Shaping a nanobody against Rickettsiella TusA

Our target is TusA from Rickettsiella, a small sulfur carrier involved in tRNA modification.

Here is its sequence: MNNRSVYNIHEDCELSGNTAKNSSTKNIYRLDARRLLCPLPVIRVQERVKQLNAGDILEVVCTDKGSLSDISAWCRVHGHHLVSSHSQQREIFMTVQVGSA

And here is the starting nanobody: QVQLVESGGGLVRTGGSLRLSCAASGSGVSFRPRKWYRQAPGLQREWIATIISDDFTLYASSVEGRFTGSRENEETVYLYLNNLEPEDTAVYYCEVFSFSEEKYYWGQGTQVTVSS

This is the structural model for those sequences.
Amino acid sequence: MNNRSVYNIHEDCELSGNTAKNSSTKNIYRLDARRLLCPLPVIRVQERVKQLNAGDILEVVCTDKGSLSDISAWCRVHGHHLVSSHSQQREIFMTVQVGSA
Amino acid sequence: QVQLVESGGGLVRTGGSLRLSCAASGSGVSFRPRKWYRQAPGLQREWIATIISDDFTLYASSVEGRFTGSRENEETVYLYLNNLEPEDTAVYYCEVFSFSEEKYYWGQGTQVTVSS
């Protein structure tokens, strides 16, 4: 059924209160930035990445077309890796690997 | 409705290789990262790999160097299992998150059995 926080068996990172900072590479974190306009999506990404560890994967969904450029540039400046991006049905999906500080 | 099917498991000897497949179709799952985990009898599920793109996969330390992930296309990823050992015996599951459904999906799993 709902296996949303389902990694029920492997929900270490998604049980953020317990192990989020210690399971840096096992889970995919998600940020819904749909319906936000530039520069809000990249600001939200920046805020979220502060809570993550190097190696963590952050998946972002946006609807503002400028967000891909903004987030890509932000990743480059701050040493994060924009692993992939694609657009589907007016939504833009980006996957970022958090870099080292 | 999302459908996800794992396949490619089988019986192999120590040192053998297999290619697992994860094909997912339906709303909101195209191009999404695919997370592989496995579960041996009596044990908790173990994360083993997260396949994000054709050339970007994250691995658990227990399989790094032996397992390789790749994305075939928007629906299908492969996990290549090499230098298999008896402790790799498990049911292997693939998982995907659908933003459209806001749900995780996984299949019935595919059995990998490694004999001495």
């Amino acid at each position: 059924m709902n296996n949303r926080s389902v990694y029920n068996i492997h929900e270490d990172c998604e049980l953020s209160g317990n192990t989020a900072k210690n399971s840096s590479t096992k889970n995919i974190y998600r940020l819904d930035a749909r319906r936000l306009l530039c520069p809000l999506p990249v600001i939200r990404v920046q805020e979220r990445v502060k809570q993550l560890n190097a190696g963590d994967i952050l998946e972002v969904v946006c609807t503002d077309k400028g967000s891909l450029s903004d987030i890509s540039a932000w990743c480059r400046v701050h040493g994060h890796h924009l692993v992939s991006s694609h657009s589907q049905q007016r939504e833009i999906f980006m996957t970022v690997q958090v870099g080292s500080a | 409705q999302v459908q996800l099917v794992e396949s490619g498991g089988g019986l192999v000897r120590t040192g053998g290789s297999l290619r697992l497949s994860c094909a997912a179709s339906g709303s909101g799952v195209s191009f999404r990262p695919r997370k592989w985990y496995r579960q041996a009898p009596g044990l908790q599920r173990e994360w083993i790999a997260t396949i994000i793109s054709d050339d970007f996969t994250l691995y658990a330390s227990s399989v790094e160097g032996r397992f390789t992930g790749s994305r075939e296309n928007e629906e299908t990823v492969y996990l290549y299992l090499n230098n298999l050992e008896p402790e790799d015996t498990a049911v292997y599951y693939c998982e995907v998150f659908s933003f459209s459904e806001e749900k995780y999906y996984w299949g019935q799993g595919t059995q990998v059995t490694v004999s001495s």

We number residues sequentially along each chain, without an antibody numbering scheme. The site is mainly a face of the target's β-sheet, where hydrophobic Ile57, Val61, Val83 and Phe93 lie among Arg30, Glu59 and His86, with helical Thr25 and Lys26 to one side. The nanobody reaches it with all three CDR loops and part of its framework.

Every structure and outcome we discuss is a computed prediction, and none has been checked at the bench. Each mutant is built on the best design so far, the incumbent, and compared with it.

1. The predicted outcome of F31M/I52P for engagement of the target is a large loss. In the incumbent, Phe31 of CDR1 rests on the target's His86, and Ile52 of CDR2 covers the target's Ile57, Val83 and Thr95. Methionine gives up the ring, while proline shortens the side chain and constrains the backbone. Either could matter, but the mutant cannot be placed reliably on the target.

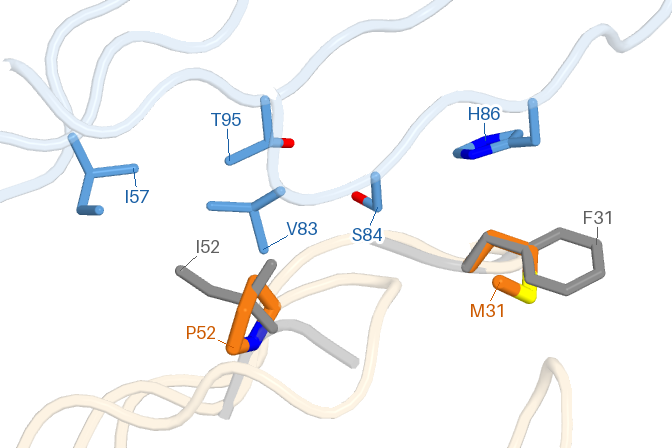
F31M/I52P, laid onto the incumbent's pose near the target's Ile57, Val83 and His86, with old side chains gray, new ones orange and target residues blue. Dashes in these pictures mark polar contacts in a single prediction; the discussion ignores those that don't recur across predictions.

2. With mutant F31L/P33N/S53L/F56N, modelled binding is greatly diminished, and no dependable complex emerges. Besides losing Phe31, the binder trades Pro33, against the target's Ile28 and Glu59, and Phe56, against its His81, Val83 and Gln97, for polar asparagines. That probably costs hydrophobic packing.

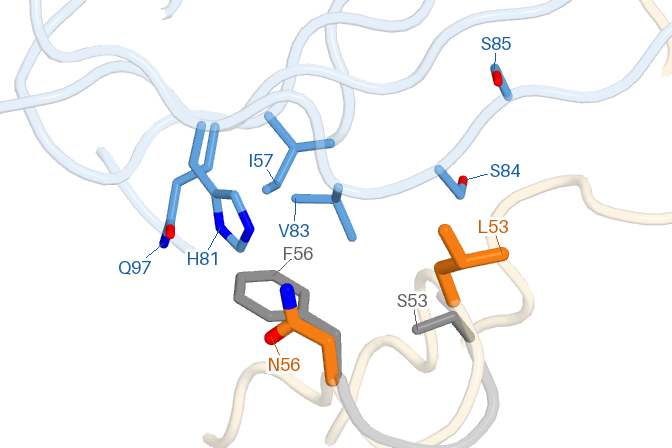
S53L and F56N on the incumbent's pose, beside the target's His81, Val83 and Gln97.

3. The binder with F31Q/K35F/T50L is predicted to underperform the incumbent badly. Its Lys35 normally donates a hydrogen bond to the backbone of the target's Lys26, which phenylalanine cannot do, and leucine adds bulk where Thr50 meets the target's Ile28. Without a trustworthy pose, these remain possible explanations.

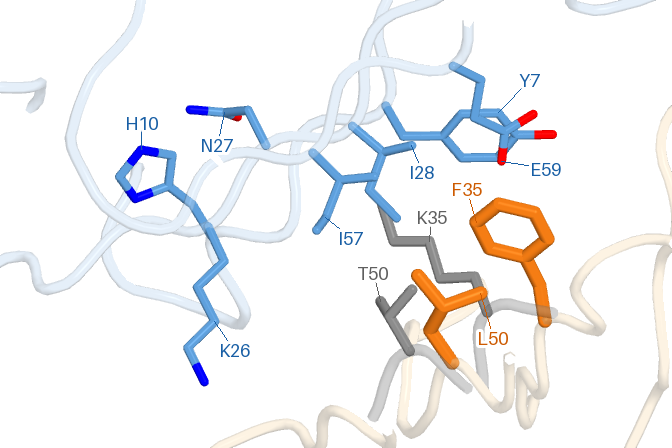
K35F and T50L, with the target's Tyr7, Lys26 and Ile28.

4. The complex with the F31Y/R32G/L58T/F99W variant is predicted to hold more tightly than the incumbent's. In CDR3, Trp99 keeps phenylalanine's contacts with the target's Arg30, Glu59, Val61 and Phe93, and its larger ring also reaches Leu31, Asp32 and Val60. The binder's Thr58 hydrogen-bonds to the target's Thr25, whereas leucine leaned on Ile57, and Tyr31 stays on the target's His86. Losing Arg32 removes a salt bridge to the target's Glu59, but the binder shifts and its Ser30 bonds there instead. We cannot divide the credit, and all four replacements carry forward.

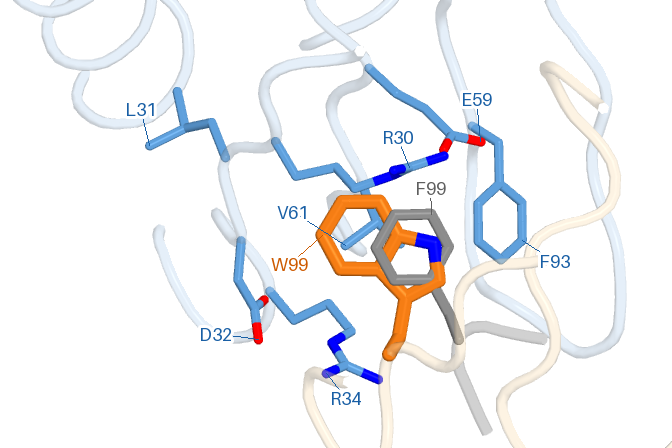
F99W among the target's Arg30, Leu31, Asp32, Glu59, Val61 and Phe93.

5. Here we examine S30L/T58I/E95D/F97L. Predicted binding falls sharply, leaving no credible pose. The binder loses the hydroxyls through which Ser30 and Thr58 bond to the target's Glu59 and Thr25, along with the Phe97 ring on the target's Arg30. Isoleucine branches like threonine but cannot supply its hydrogen bond.

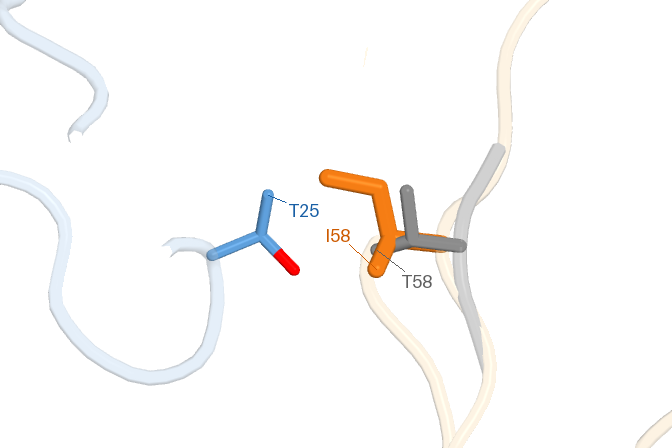
T58I on the incumbent's pose, next to the target's Thr25.

6. Relative to the incumbent, E95H/F97D/K103M/Y105T makes the computed interaction far weaker, and the docking becomes uncertain. These CDR3 replacements alter the binder's Phe97, Lys103 and Tyr105, which lie against the target's Arg30, Ile9 and Asn8 respectively. Aspartate might seem a natural partner for arginine, but it probably cannot replace a ring's broad contact.

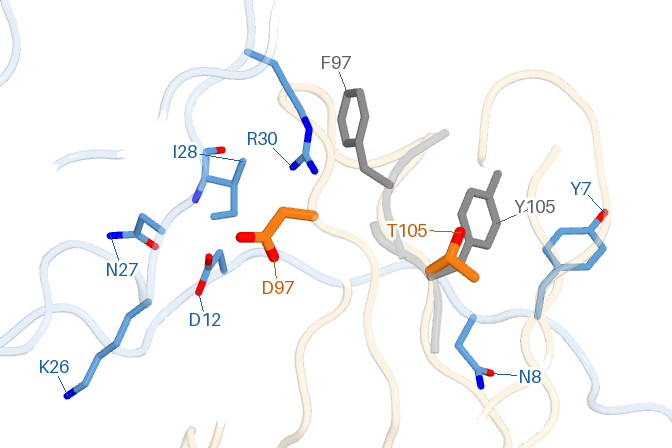
F97D and Y105T on the incumbent's pose, near the target's Asn8 and Arg30.

7. The outcome of I52H/Y104L is a steep drop in predicted binding, with no settled pose. Histidine brings a polar ring to the target's hydrophobic Ile57 and Val83, and leucine cannot reproduce the side-chain hydrogen bonding available to the binder's Tyr104, which bonds to the target's Arg30. Either mismatch could be responsible.

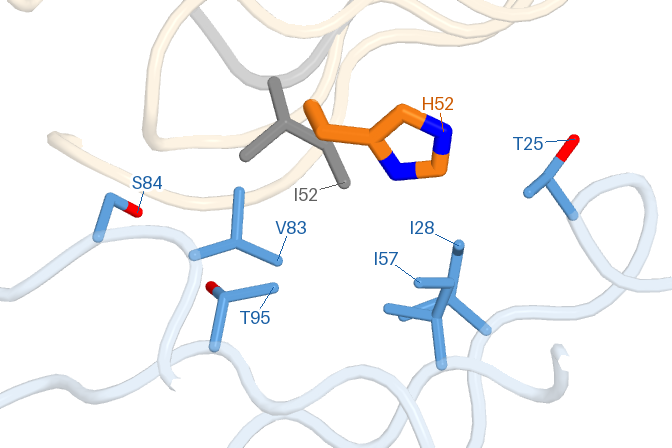
I52H on the incumbent's pose, facing the target's Ile57, Val83 and Thr95.

8. With mutant F56Y/T58L/W99F, expected binding is much diminished, and no reliable complex forms. Binder positions 58 and 99 revert to their starting residues, surrendering the bond to the target's Thr25 and tryptophan's wider reach, while position 56 gains a hydroxyl near the target's Ile57 and Val83. Leucine and phenylalanine did dock in the starting design, so their context probably matters.

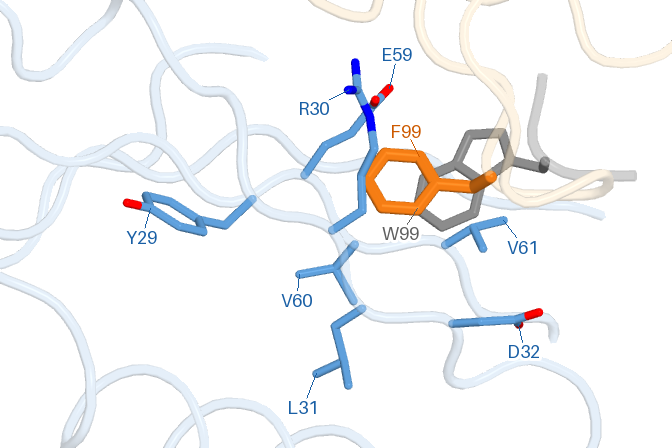
W99F on the incumbent's pose, beside the target's Arg30, Asp32 and Val61.

9. The binder with G32Y/P33A/T50I/E95K falls far short of the incumbent in prediction, and its placement is unresolved. Tyrosine adds bulk where the binder's Gly32 only grazes the target's Glu59, and alanine removes the proline ring from the target's Ile28. Isoleucine also takes the hydroxyl from Thr50, which now bonds to the backbone of the target's Thr25.

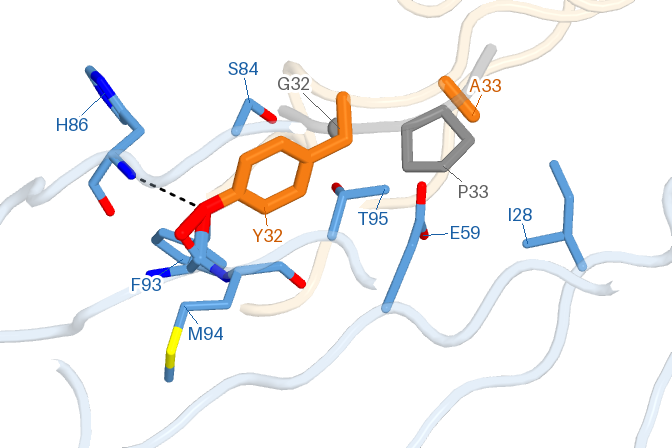
G32Y and P33A, with the target's Ile28, Glu59 and Phe93.

10. The complex with the F56Y/W99E/K103L variant is modelled as far less tight than the incumbent's, with no convincing arrangement. Glutamate replaces the binder's broad Trp99 with a negative charge near the target's Asp32 and Glu59. Lost packing and repulsion are plausible causes, though the other replacements may contribute.

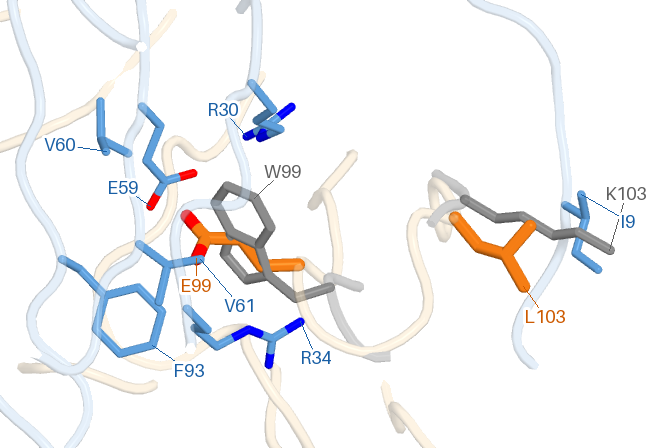
W99E and K103L on the incumbent's pose, near the target's Ile9, Arg30, Glu59 and Phe93.

11. Here we look at I52L/F56S/Y105R. Predicted binding is severely reduced, and no pose can be trusted. The binder's Ile52 and Phe56 jointly cover the target's Ile57 and Val83. Leucine reshapes that cover and serine removes much of it, so we cannot say whether leucine alone would be tolerated.

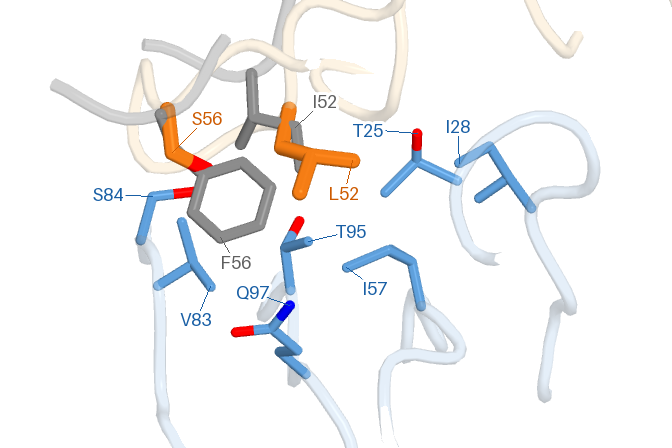
I52L and F56S on the incumbent's pose, over the target's Ile57, Val83 and Gln97.

12. Relative to the incumbent, S53N/D54N/E102Q makes the predicted interaction stronger. The binder's Glu102 sits close to the target's Asp32, like charge against like, and neutral glutamine forms a hydrogen bond there instead. As the pose adjusts, Asn53 bonds to the backbone of the target's Val83, where serine had no lasting contact. Both changes plausibly help, while Asn54 finds no regular partner. This mutant becomes the incumbent.

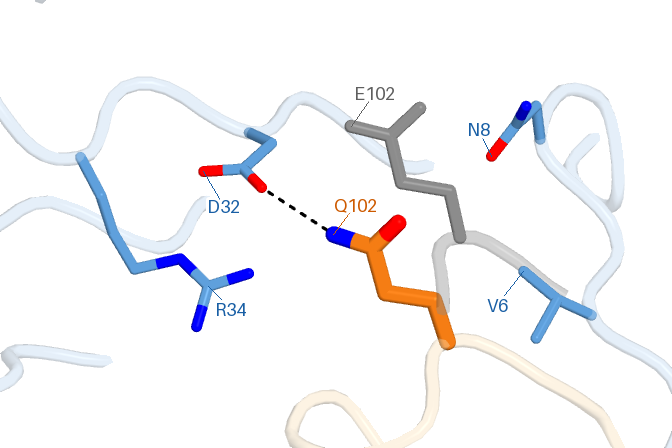
E102Q beside the target's Asp32 and Arg34.

13. The modelled outcome of Y31G/N53T/F56V/Q102E for engagement of the target is a loss. The binder's Gly31 scarcely reaches the target's His86, Thr53 drops the backbone bond to Val83, and Val56 retains only Val83 from phenylalanine's patch. Restored Glu102 makes a salt bridge with the target's Arg34 but again sits close to Asp32. The binder shifts and also loses its bonds to the target's Thr25, so the salt bridge apparently cannot compensate.

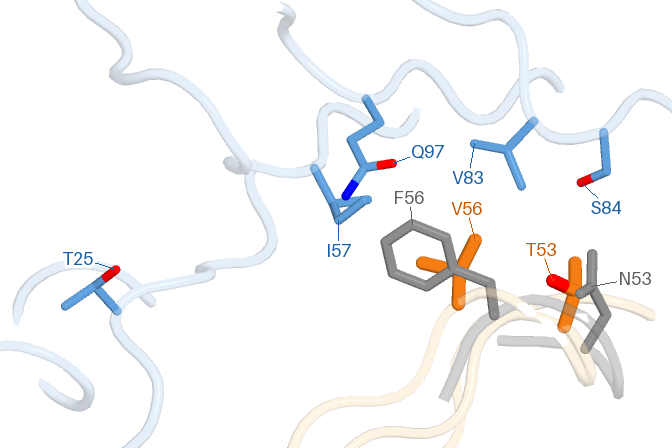
N53T and F56V, with the target's Thr25, Ile57, Val83 and Gln97.

14. With mutant S30Y/K103R, predicted binding is greatly enhanced. By now the binder's Ser30 has no steady partner. Tyrosine reaches farther, hydrogen-bonding to the target's Glu59 and laying its ring against Glu59 and Phe93. The pose moves: the backbones of the binder's Val29 and Tyr59 bond to the target's Gln88 and Asn22 respectively, though Ile52 leaves the target's Ile57. Position 103 makes no stable contact before or after, so tyrosine is the likelier cause, although it is not tested alone. We keep both replacements.

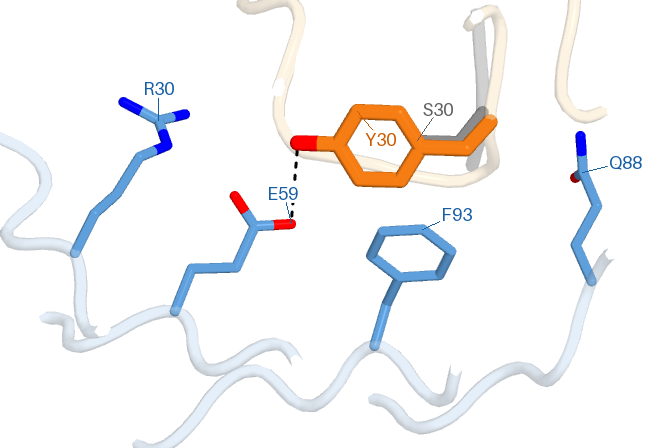
S30Y among the target's Arg30, Glu59, Gln88 and Phe93.

15. The binder with T58H/Y59T/Y104W is expected to underperform the incumbent by a wide margin. Its Trp104 lies against the target's Arg30 but lacks tyrosine's hydrogen bond. In CDR2, His58 and Thr59 lose hold of the target's Thr25 and Asn22, and the shifted binder also lets go of Lys26. Release of this helical edge may explain much of the loss.

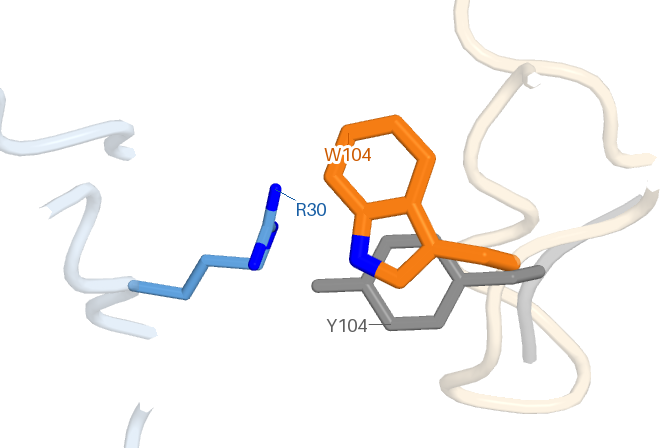
Y104W at the target's Arg30, with the incumbent laid onto the mutant's pose.

16. The complex with the Y30S/Y31G/G32L/T58L variant is computed to be much looser than the incumbent's, with no well-defined pose. CDR1 loses both rings, which meet the target's Glu59, Phe93 and His86, and Leu58 cannot bond to the target's Thr25. Serine at binder position 30 allowed docking earlier, so it is unlikely to be the whole explanation.

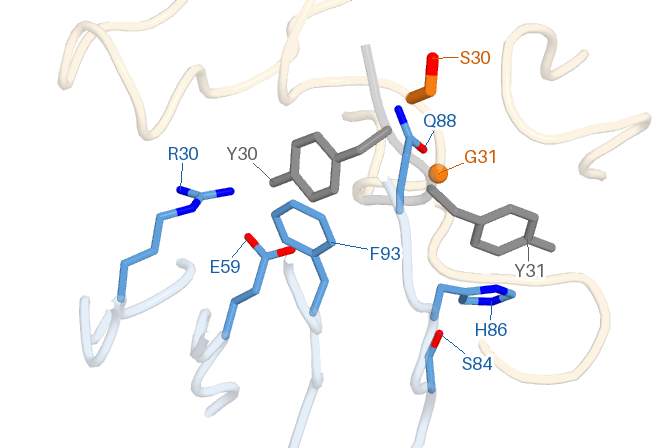
Y30S and Y31G on the incumbent's pose, near the target's Glu59, His86 and Phe93.

17. Here we consider Y30I/N53T/F56Y. Modelled binding is sharply diminished. The binder's Ile30 abandons the target's Glu59 and Phe93 and only brushes Gln88, while Thr53 again misses the backbone bond to the target's Val83. In the altered pose, Tyr56 keeps the target's Val83 and Gln97 but loses Thr25 and Ile57. Hydrophobicity alone seems insufficient at position 30.

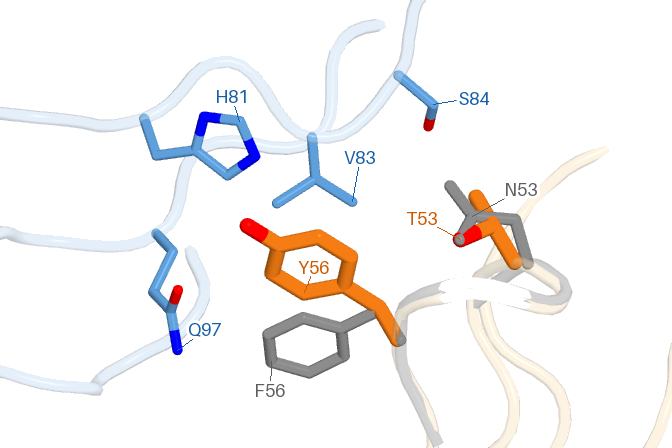
N53T and F56Y near the target's Val83 and Gln97, with the incumbent laid onto the mutant's pose.

18. Relative to the incumbent, Y31N/P33H/T50N/W99Q makes the predicted interaction far weaker, with no dependable docking. Polar side chains replace the binder's rings on the target's His86, Ile28 and the patch around Val61. Glutamine at position 99 carries no charge, which suggests that lost packing, and not just repulsion, matters there.

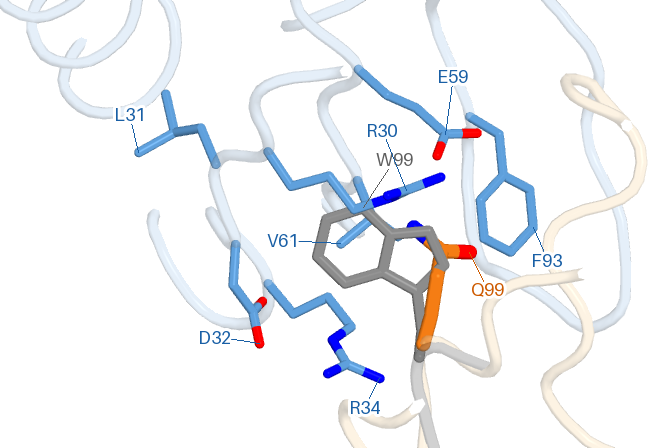
W99Q on the incumbent's pose, among the target's Arg30, Glu59, Val61 and Phe93.

The best design overall is mutant 14, carrying S30Y/F31Y/R32G/S53N/D54N/L58T/F99W/E102Q/K103R. Its interface is modelled with confidence, and it is predicted to bind far better than the starting nanobody.

Here is its sequence: QVQLVESGGGLVRTGGSLRLSCAASGSGVYYGPRKWYRQAPGLQREWIATIINNDFTTYASSVEGRFTGSRENEETVYLYLNNLEPEDTAVYYCEVFSWSEQRYYWGQGTQVTVSS

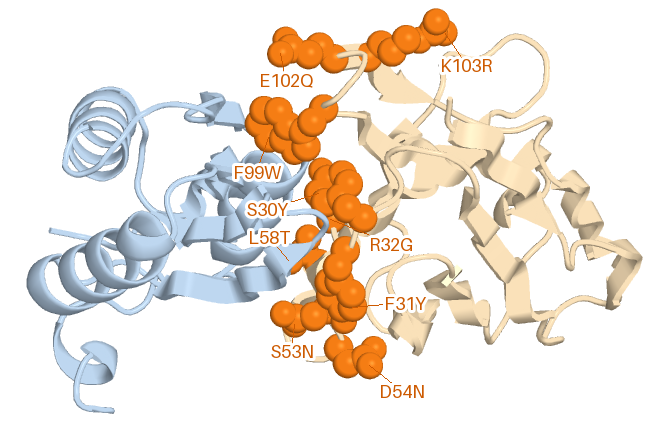
The whole final complex, with the target pale blue, the binder pale orange and side chains that differ from the start as orange spheres.

So what does this target want? Remembering that every replacement comes with others, the predictions favor broad rings across its sheet. That means binder Tyr30 on the target's Glu59 and Phe93, an aromatic at position 31 on His86, Phe97 on Arg30, and Trp99 spanning the surface from Arg30 to Val61 and Phe93. They also favor keeping the binder's Pro33 against the target's Ile28, and its Ile52 and Phe56 around Val83.

Around that core, the predictions favor well-placed hydrogen bonds. The binder's Thr50 and Thr58 engage the target's Thr25, and its Lys35 and Asn53 reach the backbones of Lys26 and Val83. Its Gln102 pairs with the target's Asp32, and its Tyr104 with Arg30. The models argue against shrinking the rings, crowding or removing the threonine hydroxyls, putting tyrosine at position 56, or placing a negative charge beside the target's Asp32.